# Fitting a nanobody to a Dethiosulfovibrio cofactor biosynthesis protein

How does a binder grip a surface where greasy side chains, acidic groups and exposed backbone lie side by side? The first favor burial, the second need water or a polar partner, and the third offers hydrogen bonds only at the proper distance and angle. This site on a dinitrogenase iron-molybdenum cofactor biosynthesis protein from Dethiosulfovibrio presents all three.

Target sequence: MKIAFPVENGLICPHFGHAPEFVFVEIKDGVQGKRETETPPKHEPGVLPRWLKENGTDVLVSGGLGSRASEILVSQGIQVITGVTGPIDQAIAKLIDGELKGTGSLCSHDHGDCDH

Starting nanobody: QVQLQESGGGLVQAGGSLRLSCAASGRTDHLNSMGWFRQAPGKEREFVAAIILLKGSTKYVDSVKGRFTISRDNSKNTVYLEMNSLKPEDTAVYYCGAALPGSGGGYEPSEYAYWGQGTQVTVSS

Computed backbone of the complex, before any changes:
């Protein structure tokens, strides 16, 4: 399982489309594997969801996400968890233990914060 | 997206054993957990047991600890509930559920996105 996090200063970014970096973490049999940090492409309609798919992303964990971006990600087979804050290591530990809970929050704005 | 099929229910005398199976099909590759819930007539659906698919850890309601065992096959597409030392109060419809990541700890019915049709377990005295 490969998990993507939009990240700023080691924290899960509240704005999917504004994140300066994405961290990709592989998890197998409850064990954390390879971790990679990537700079995302420029934020244009549909670009980030396709980029996440091309990186082999299975799950996206974010603070915020637009409803349109969410629809695109789900249509590509990417599971989406929103309303998650704090350090990525805390979220990873909770995910492995099956206890991670997102609020399911979606943004209504189109530019920079949310939906395309 | 995910279909769940329970089997293995039936009639058994108190002190007896049954093994329930839940086969998952469809998009099963990113499930968080699979669990068993039960519903007796006039009661709410209650948690029985769950397995966390990433880690393989298990959870049980206190009333079944030491009597019931949840497990999965090597494919991780089938989950079992081995029920031993059955009591009349275990009589219920048993439902298999599957939860997506980010839904919570797996103890509440509201955390499960997919459900099977249920299988009746009847324990006679």
């Amino acid at each position: 399982m490969k998990i993507a996090f939009p990240v700023e200063n080691g924290l899960i970014c509240p704005h999917f489309g504004h994140a300066p970096e994405f961290v990709f973490v592989e998890i197998k049999d409850g064990v954390q594997g390879k971790r990679e940090t990537e700079t995302p492409p420029k934020h244009e309609p549909g670009v980030l969801p396709r980029w996440l798919k091309e990186n082999g992303t299975d799950v996206l964990v974010s603070g915020g996400l637009g409803s349109r971006a969410s629809e695109i990600l789900v249509s590509q087979g990417i599971q989406v968890i929103t309303g998650v804050t704090g350090p990525i290591d805390q979220a990873i530990a909770k995910l492995i233990d099956g206890e991670l809970k997102g609020t399911g929050s979606l943004c209504s704005h189109d530019h920079g914060d949310c939906d395309h | 997206q995910v279909q769940l099929q329970e089997s293995g229910g039936g009639l058994v005398q108190a002190g007896g054993s049954l093994r329930l199976s839940c086969a998952a099909s469809g998009r099963t590759d990113h499930l968080n957990s699979m669990g068993w819930f039960r519903q007796a007539p006039g009661k709410e659906r209650e948690f029985v047991a769950a397995i966390i698919l990433l880690k393989g850890s298990t959870k049980y309601v206190d009333s079944v600890k030491g009597r019931f065992t949840i497990s999965r096959d090597n494919s991780k597409n089938t989950v079992y509930l081995e029920m031993n030392s059955l009591k009349p109060e275990d009589t219920a419809v048993y439902y298999c559920g599957a939860a997506l990541p980010g839904s919570g700890g797996g103890y509440e019915p509201s955390e499960y996105a997919y459900w099977g049709q249920g299988t009746q377990v009847t324990v006679s005295s």

Every structure and every conclusion about binding here comes from computation, not measurement. Numbering runs sequentially along each chain, without an antibody numbering scheme.

At the start, the binder's CDR1 loop meets target Asp58, Gly77 and Gln79. CDR2 lies against target Met1 and the helix end at Leu95 to Asp97, while CDR3 reaches target Gln79 and Gly102. Each candidate makes a substitution in the working design, the best binder so far, and is compared with it.

## CDR3 and CDR2 along the target's Gly98 to Gly102 loop

If the working design acquires G102N in CDR3, which way does binding move?

Prediction: sharply downward. Binder Gly102 makes a backbone-to-backbone hydrogen bond with the target's own Gly102. With asparagine, no reliable bound arrangement emerges. So close an approach between main chains may leave little room for a side chain.

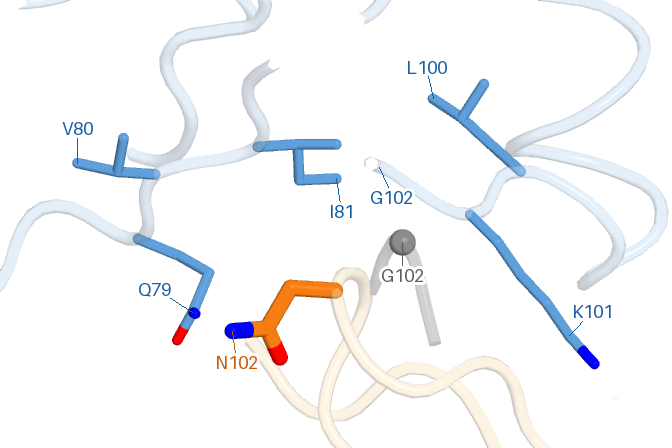
G102N beside target Gln79, Ile81 and Gly102, with the old side chain gray, the new one orange and target residues blue, as in all close-ups. Dashes in these pictures mark polar contacts in a single prediction; a bond that most other predictions lack is treated as absent in the text.

True or false: G102A binds less tightly than the working design.

Prediction: true, by a wide margin. Alanine adds only a methyl group where binder Gly102 meets the target backbone, yet the complex again becomes uncertain. The position seems to need either glycine's tiny size or its unusual range of backbone angles.

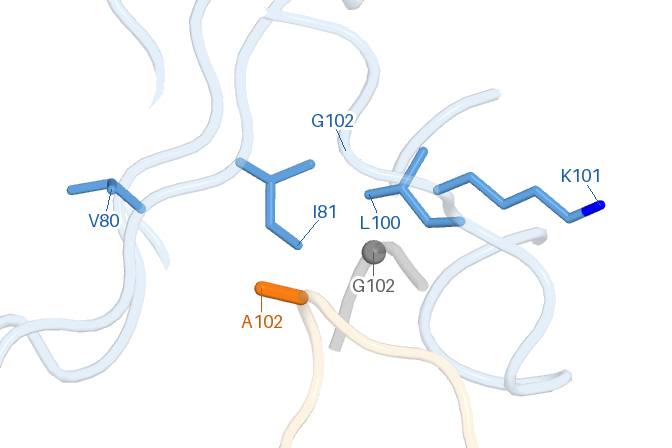
G102A with target Val80, Ile81 and Leu100 to Gly102.

Does A99P, also in CDR3, compromise recognition?

Prediction: yes, severely. Binder Ala99 has no lasting target contact, and the proline variant has no dependable pose, so contacts cannot explain this. Proline restricts the backbone and removes its amide hydrogen, which could distort the loop.

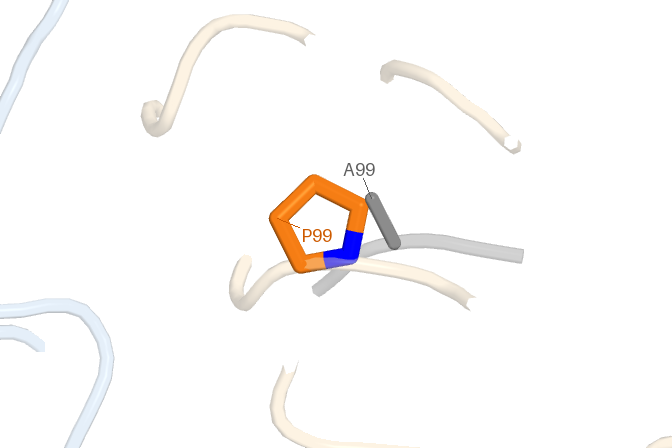
A99P, with no target residue near enough to draw.

Is a colleague right that I52T in CDR2 binds more poorly?

Prediction: yes, it is plainly weaker. Binder Ile52 rests against target Gly98, whereas threonine leaves the docking unresolved. Both side chains are branched, but threonine is shorter and polar, and probably covers this flat patch of backbone less well.

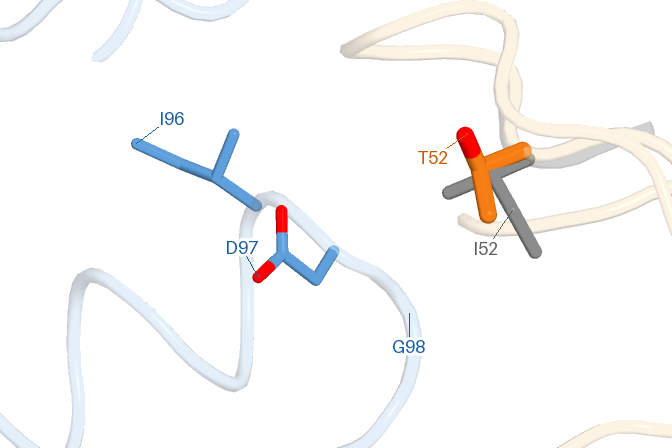
I52T next to target Ile96, Asp97 and Gly98.

Suppose CDR3 takes G104S: where does binding go?

Prediction: far down. Binder Gly104 only grazes the target from Gly98 to Lys101, and serine yields no trustworthy complex. Such light contact explains little, though the loop may need glycine to turn here. The starting sequence remains the working design.

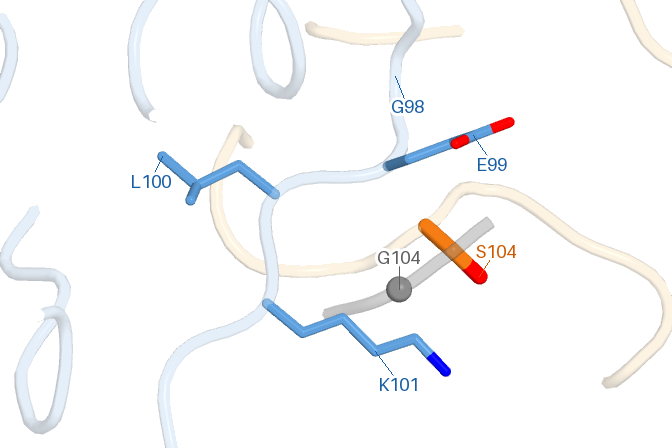
G104S alongside target Gly98 to Lys101.

## Around target Asp58 and Gln79

True or false: H30N in CDR1 loosens binding.

Prediction: false; it binds more tightly. Binder His30 hydrogen-bonds to target Asp58, lies against Asp58 and Gln79, and bonds to Gln79 through its backbone. Asparagine merely brushes those residues and target Met1. The contacts do not account for the gain, although a smaller polar group might let the loops settle more comfortably. H30N joins the working design.

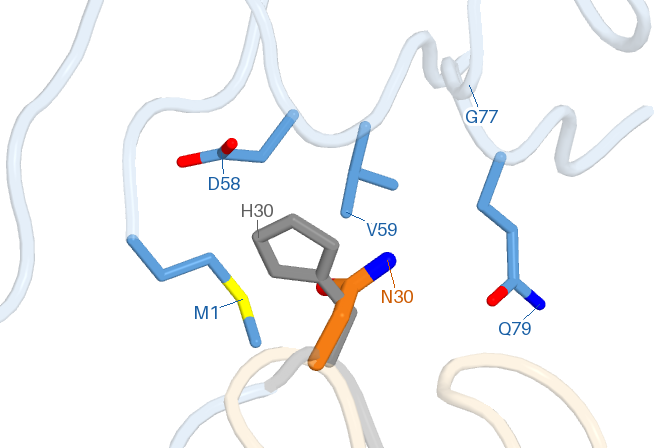
H30N among target Met1, Asp58, Val59, Gly77 and Gln79.

Does L100G in CDR3 impair recognition?

Prediction: yes, greatly. Binder Leu100 leans on target Gln79, and with glycine the nanobody finds no convincing placement. Removing the side chain takes away that surface and makes an already glycine-rich loop more flexible, either of which could be costly.

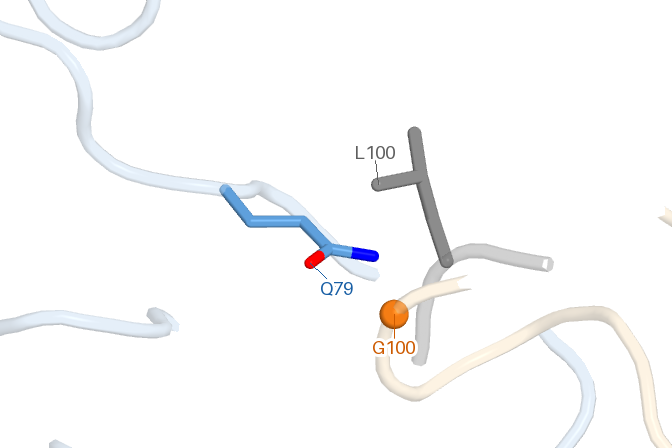
L100G near target Gln79.

A colleague expects the neighboring P101L to weaken binding. Does it?

Prediction: no, it binds more strongly. Binder Pro101 sits against target Gln79. Leucine reaches the nonpolar side chains of target Met1 and Leu95, and its backbone hydrogen-bonds to Gln79. Better burial and a backbone freed from proline's ring plausibly both help. The working design now carries H30N/P101L.

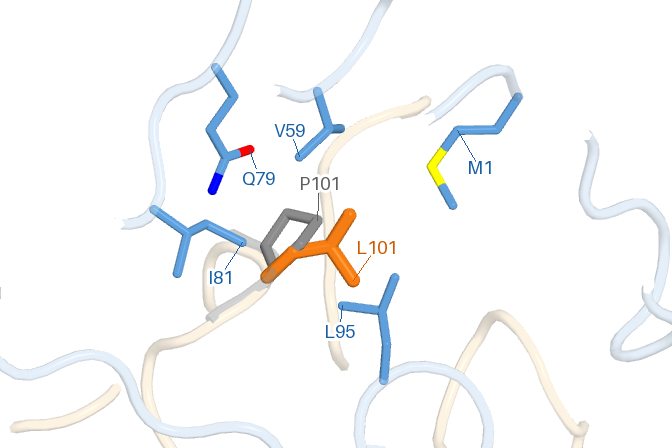
P101L with target Met1, Val59, Gln79, Ile81 and Leu95.

If CDR1 acquires D29S, does binding rise or fall?

Prediction: probably neither. Binder Asp29 lies near target Asp58, putting like charges together. Serine removes that pairing and lightly touches target Met1. The repulsion may be too well screened by water to matter, and the substitution is not kept.

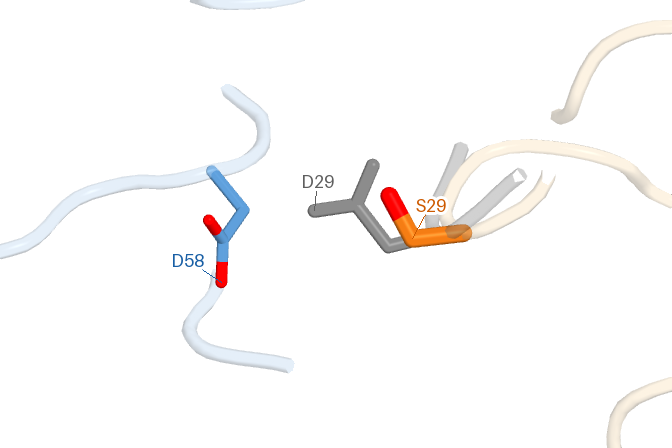
D29S opposite target Asp58.

## CDR3 between target Gln79 and the Gly98 to Gly102 loop

True or false: G104K binds less tightly than the working design.

Prediction: true, clearly so. Binder Gly104 now forms a main-chain hydrogen bond with target Leu100. Lysine gives this up and lies against target Glu99 and Lys101, while binder Gly105 gains a backbone bond to target Gly98. The loop appears to shift to accommodate the side chain, and the new contacts seem a poor trade.

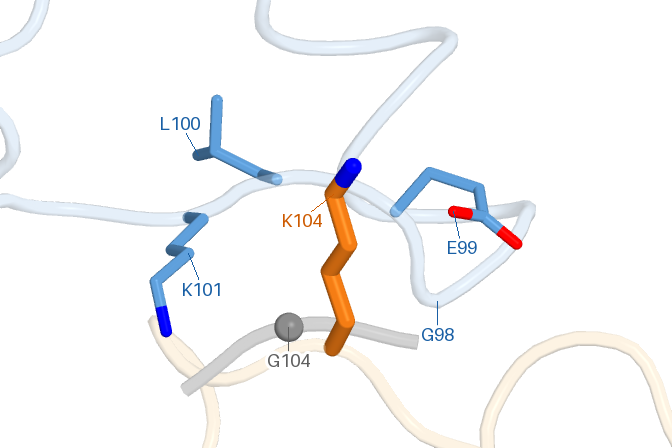
G104K beside target Gly98, Glu99, Leu100 and Lys101.

Does G102T compromise recognition?

Prediction: yes, badly. Threonine contacts target Gln79 in place of the backbone bond to target Gly102. Binder Gly104 also loses its bond to target Leu100, and binder Leu101 leaves target Leu95 to press on Gln79, to which binder Asn30 gains a backbone bond. Together with the asparagine and alanine results, this suggests that a side chain here pushes CDR3 out of position.

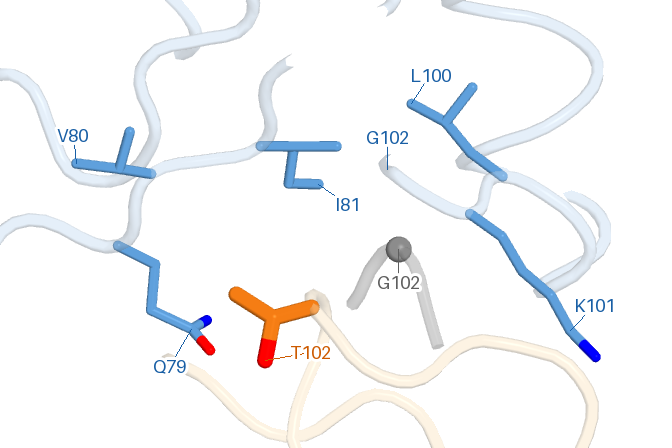
G102T with target Gln79 to Ile81 and Leu100 to Gly102.

Would a colleague be right to expect poorer binding from L100Q?

Prediction: no, binding is comparable. In the current design, binder Leu100 only skims target Gln79, and glutamine does the same. Given the earlier glycine result, this position may need a side chain to support the loop without needing a greasy one. Leucine stays.

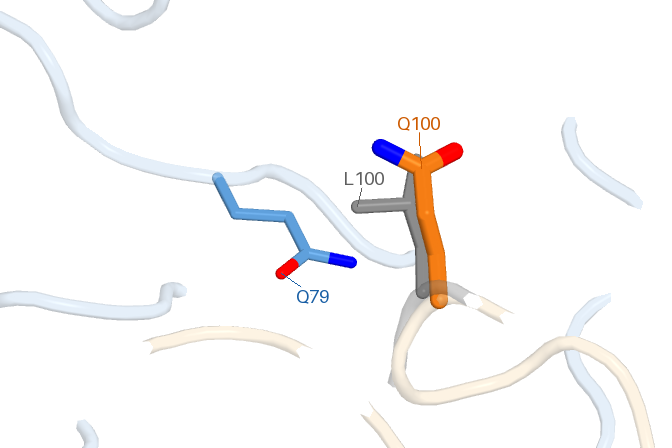
L100Q near target Gln79.

What happens to binding if G104S is made on the H30N/P101L background?

Prediction: it falls distinctly. Serine loses the glycine's backbone bond to target Leu100 and makes only glancing contact with target Gly98, Glu99 and Lys101. The salt bridge from binder Lys59 to target Glu99 also disappears. Even a small side chain seems to disturb the backbone pairing.

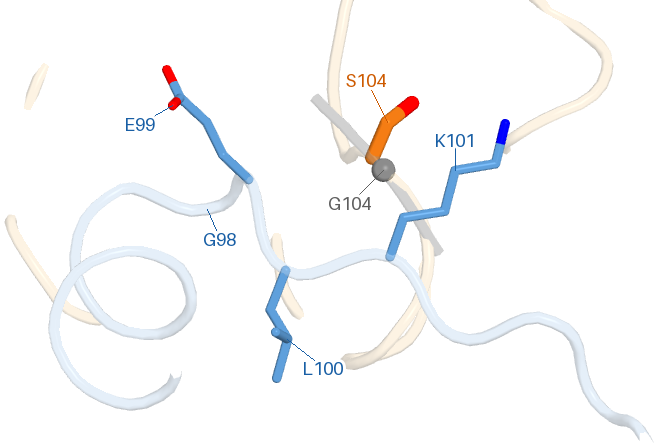
G104S against target Gly98 to Lys101.

## The target helix end and the surrounding CDRs

True or false: L53G in CDR2 weakens binding.

Prediction: false; binding tightens. Binder Leu53 has no consistent target contact, and glycine only brushes target Leu95 to Gly98. The notable change is next door, where binder Leu54 gains backbone hydrogen bonds with target Leu95 and Ile96 and packs against target Ile27. Glycine probably lets CDR2 bend closer to the helix end, outweighing the loss of the salt bridge between binder Lys59 and target Glu99. L53G is carried forward.

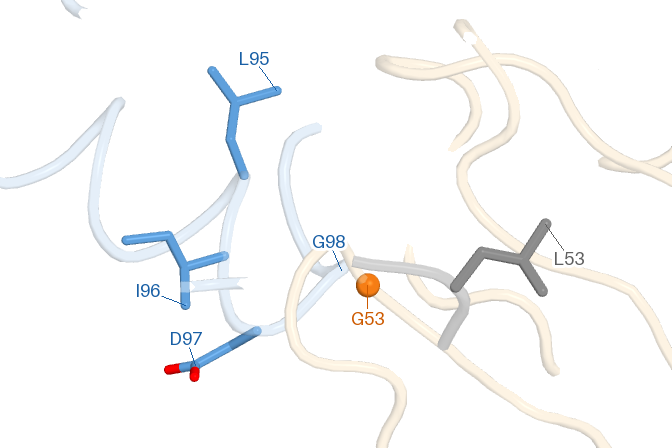
L53G beside target Leu95 to Gly98, with the old binder laid onto the new pose.

Does N30F in CDR1 harm recognition?

Prediction: no, it is essentially unaffected. By now, binder Asn30 touches and hydrogen-bonds to target Gln79. Phenylalanine instead spreads over target Asp58, Val59 and Gln79, and binder Asp29 no longer sits close to Asp58. Added packing may roughly offset the lost hydrogen bond. Asparagine is retained.

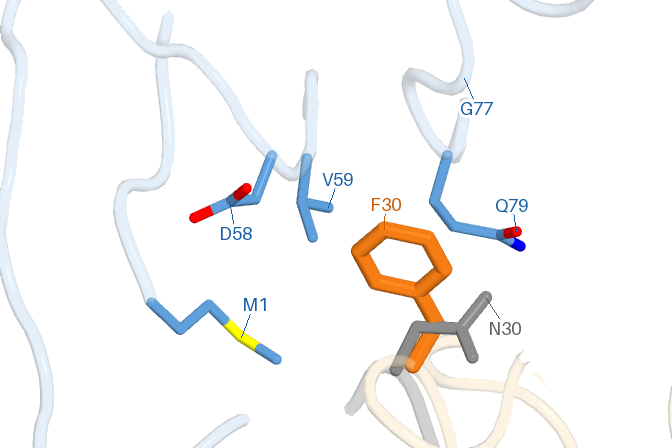
N30F among target Met1, Asp58, Val59, Gly77 and Gln79.

A colleague thinks G104H binds more poorly than the working design. Is that so?

Prediction: yes, much more poorly. Histidine rests on target Lys101 but forfeits the backbone bond to target Leu100, and binder Leu54 loses its bond to target Leu95. As with serine and lysine, a side chain appears incompatible with this close fit, and here the disturbance reaches CDR2.

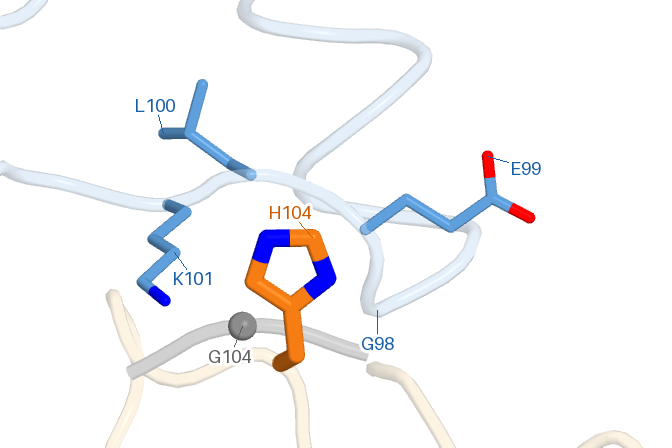
G104H next to target Gly98 to Lys101.

If CDR3 acquires A113D, which way does binding move?

Prediction: it stays about level. Neither alanine nor aspartate at binder position 113 makes steady contact with the target, so the new charge presumably has little to act on. It is not adopted.

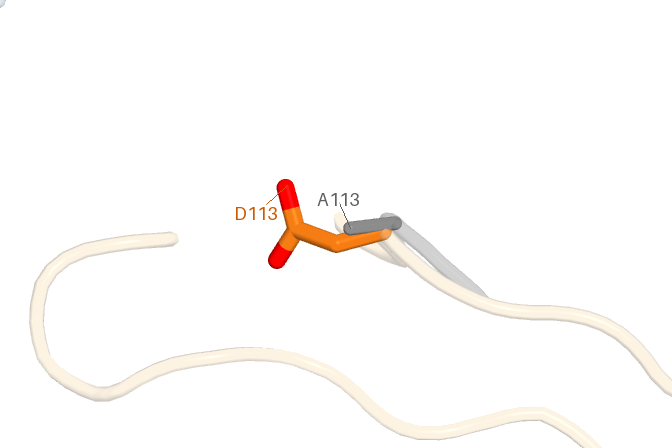
A113D, with no target residue close enough to show.

## What this target wants from a binder

The best design overall carries H30N/L53G/P101L. It is predicted to bind far better than the starting nanobody, with a confidently modelled interface.

Final sequence: QVQLQESGGGLVQAGGSLRLSCAASGRTDNLNSMGWFRQAPGKEREFVAAIIGLKGSTKYVDSVKGRFTISRDNSKNTVYLEMNSLKPEDTAVYYCGAALLGSGGGYEPSEYAYWGQGTQVTVSS

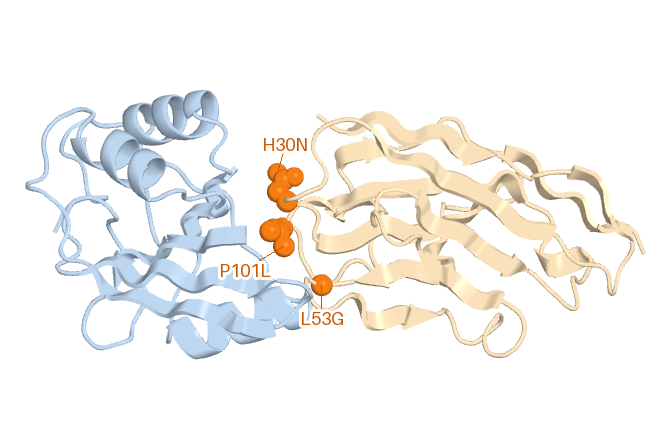
The final complex, with the target pale blue, the binder pale orange and side chains that differ from the start as orange spheres.

Above all, the predictions favor close backbone pairing. Binder Gly102 and Gly104 bond to target Gly102 and Leu100, and every replacement tried at either position lowers predicted binding. Glycine is also favored over leucine at binder position 53, where it seems to let neighboring Leu54 bond to the helix end.

Nonpolar side chains belong on the target's Met1 and Leu95 patch, which binder Leu54 and Leu101 share, and binder Ile52 is preferred to threonine over target Gly98. Near target Gln79, binder position 30 does better with asparagine than histidine, and phenylalanine matches asparagine.

The final model also has salt bridges from binder Lys55 to target Asp97 and from binder Lys76 to target Asp29, plus hydrogen bonds from binder Arg27 and Asn32 to the backbone of target Gly77 and Gly98. None of these binder residues is varied, so their individual worth is unknown.

The predictions argue against side chains at binder positions 102 and 104, proline at 99 and glycine at 100. They leave room for serine at 29, glutamine at 100 and aspartate at 113, though none brings a computed gain.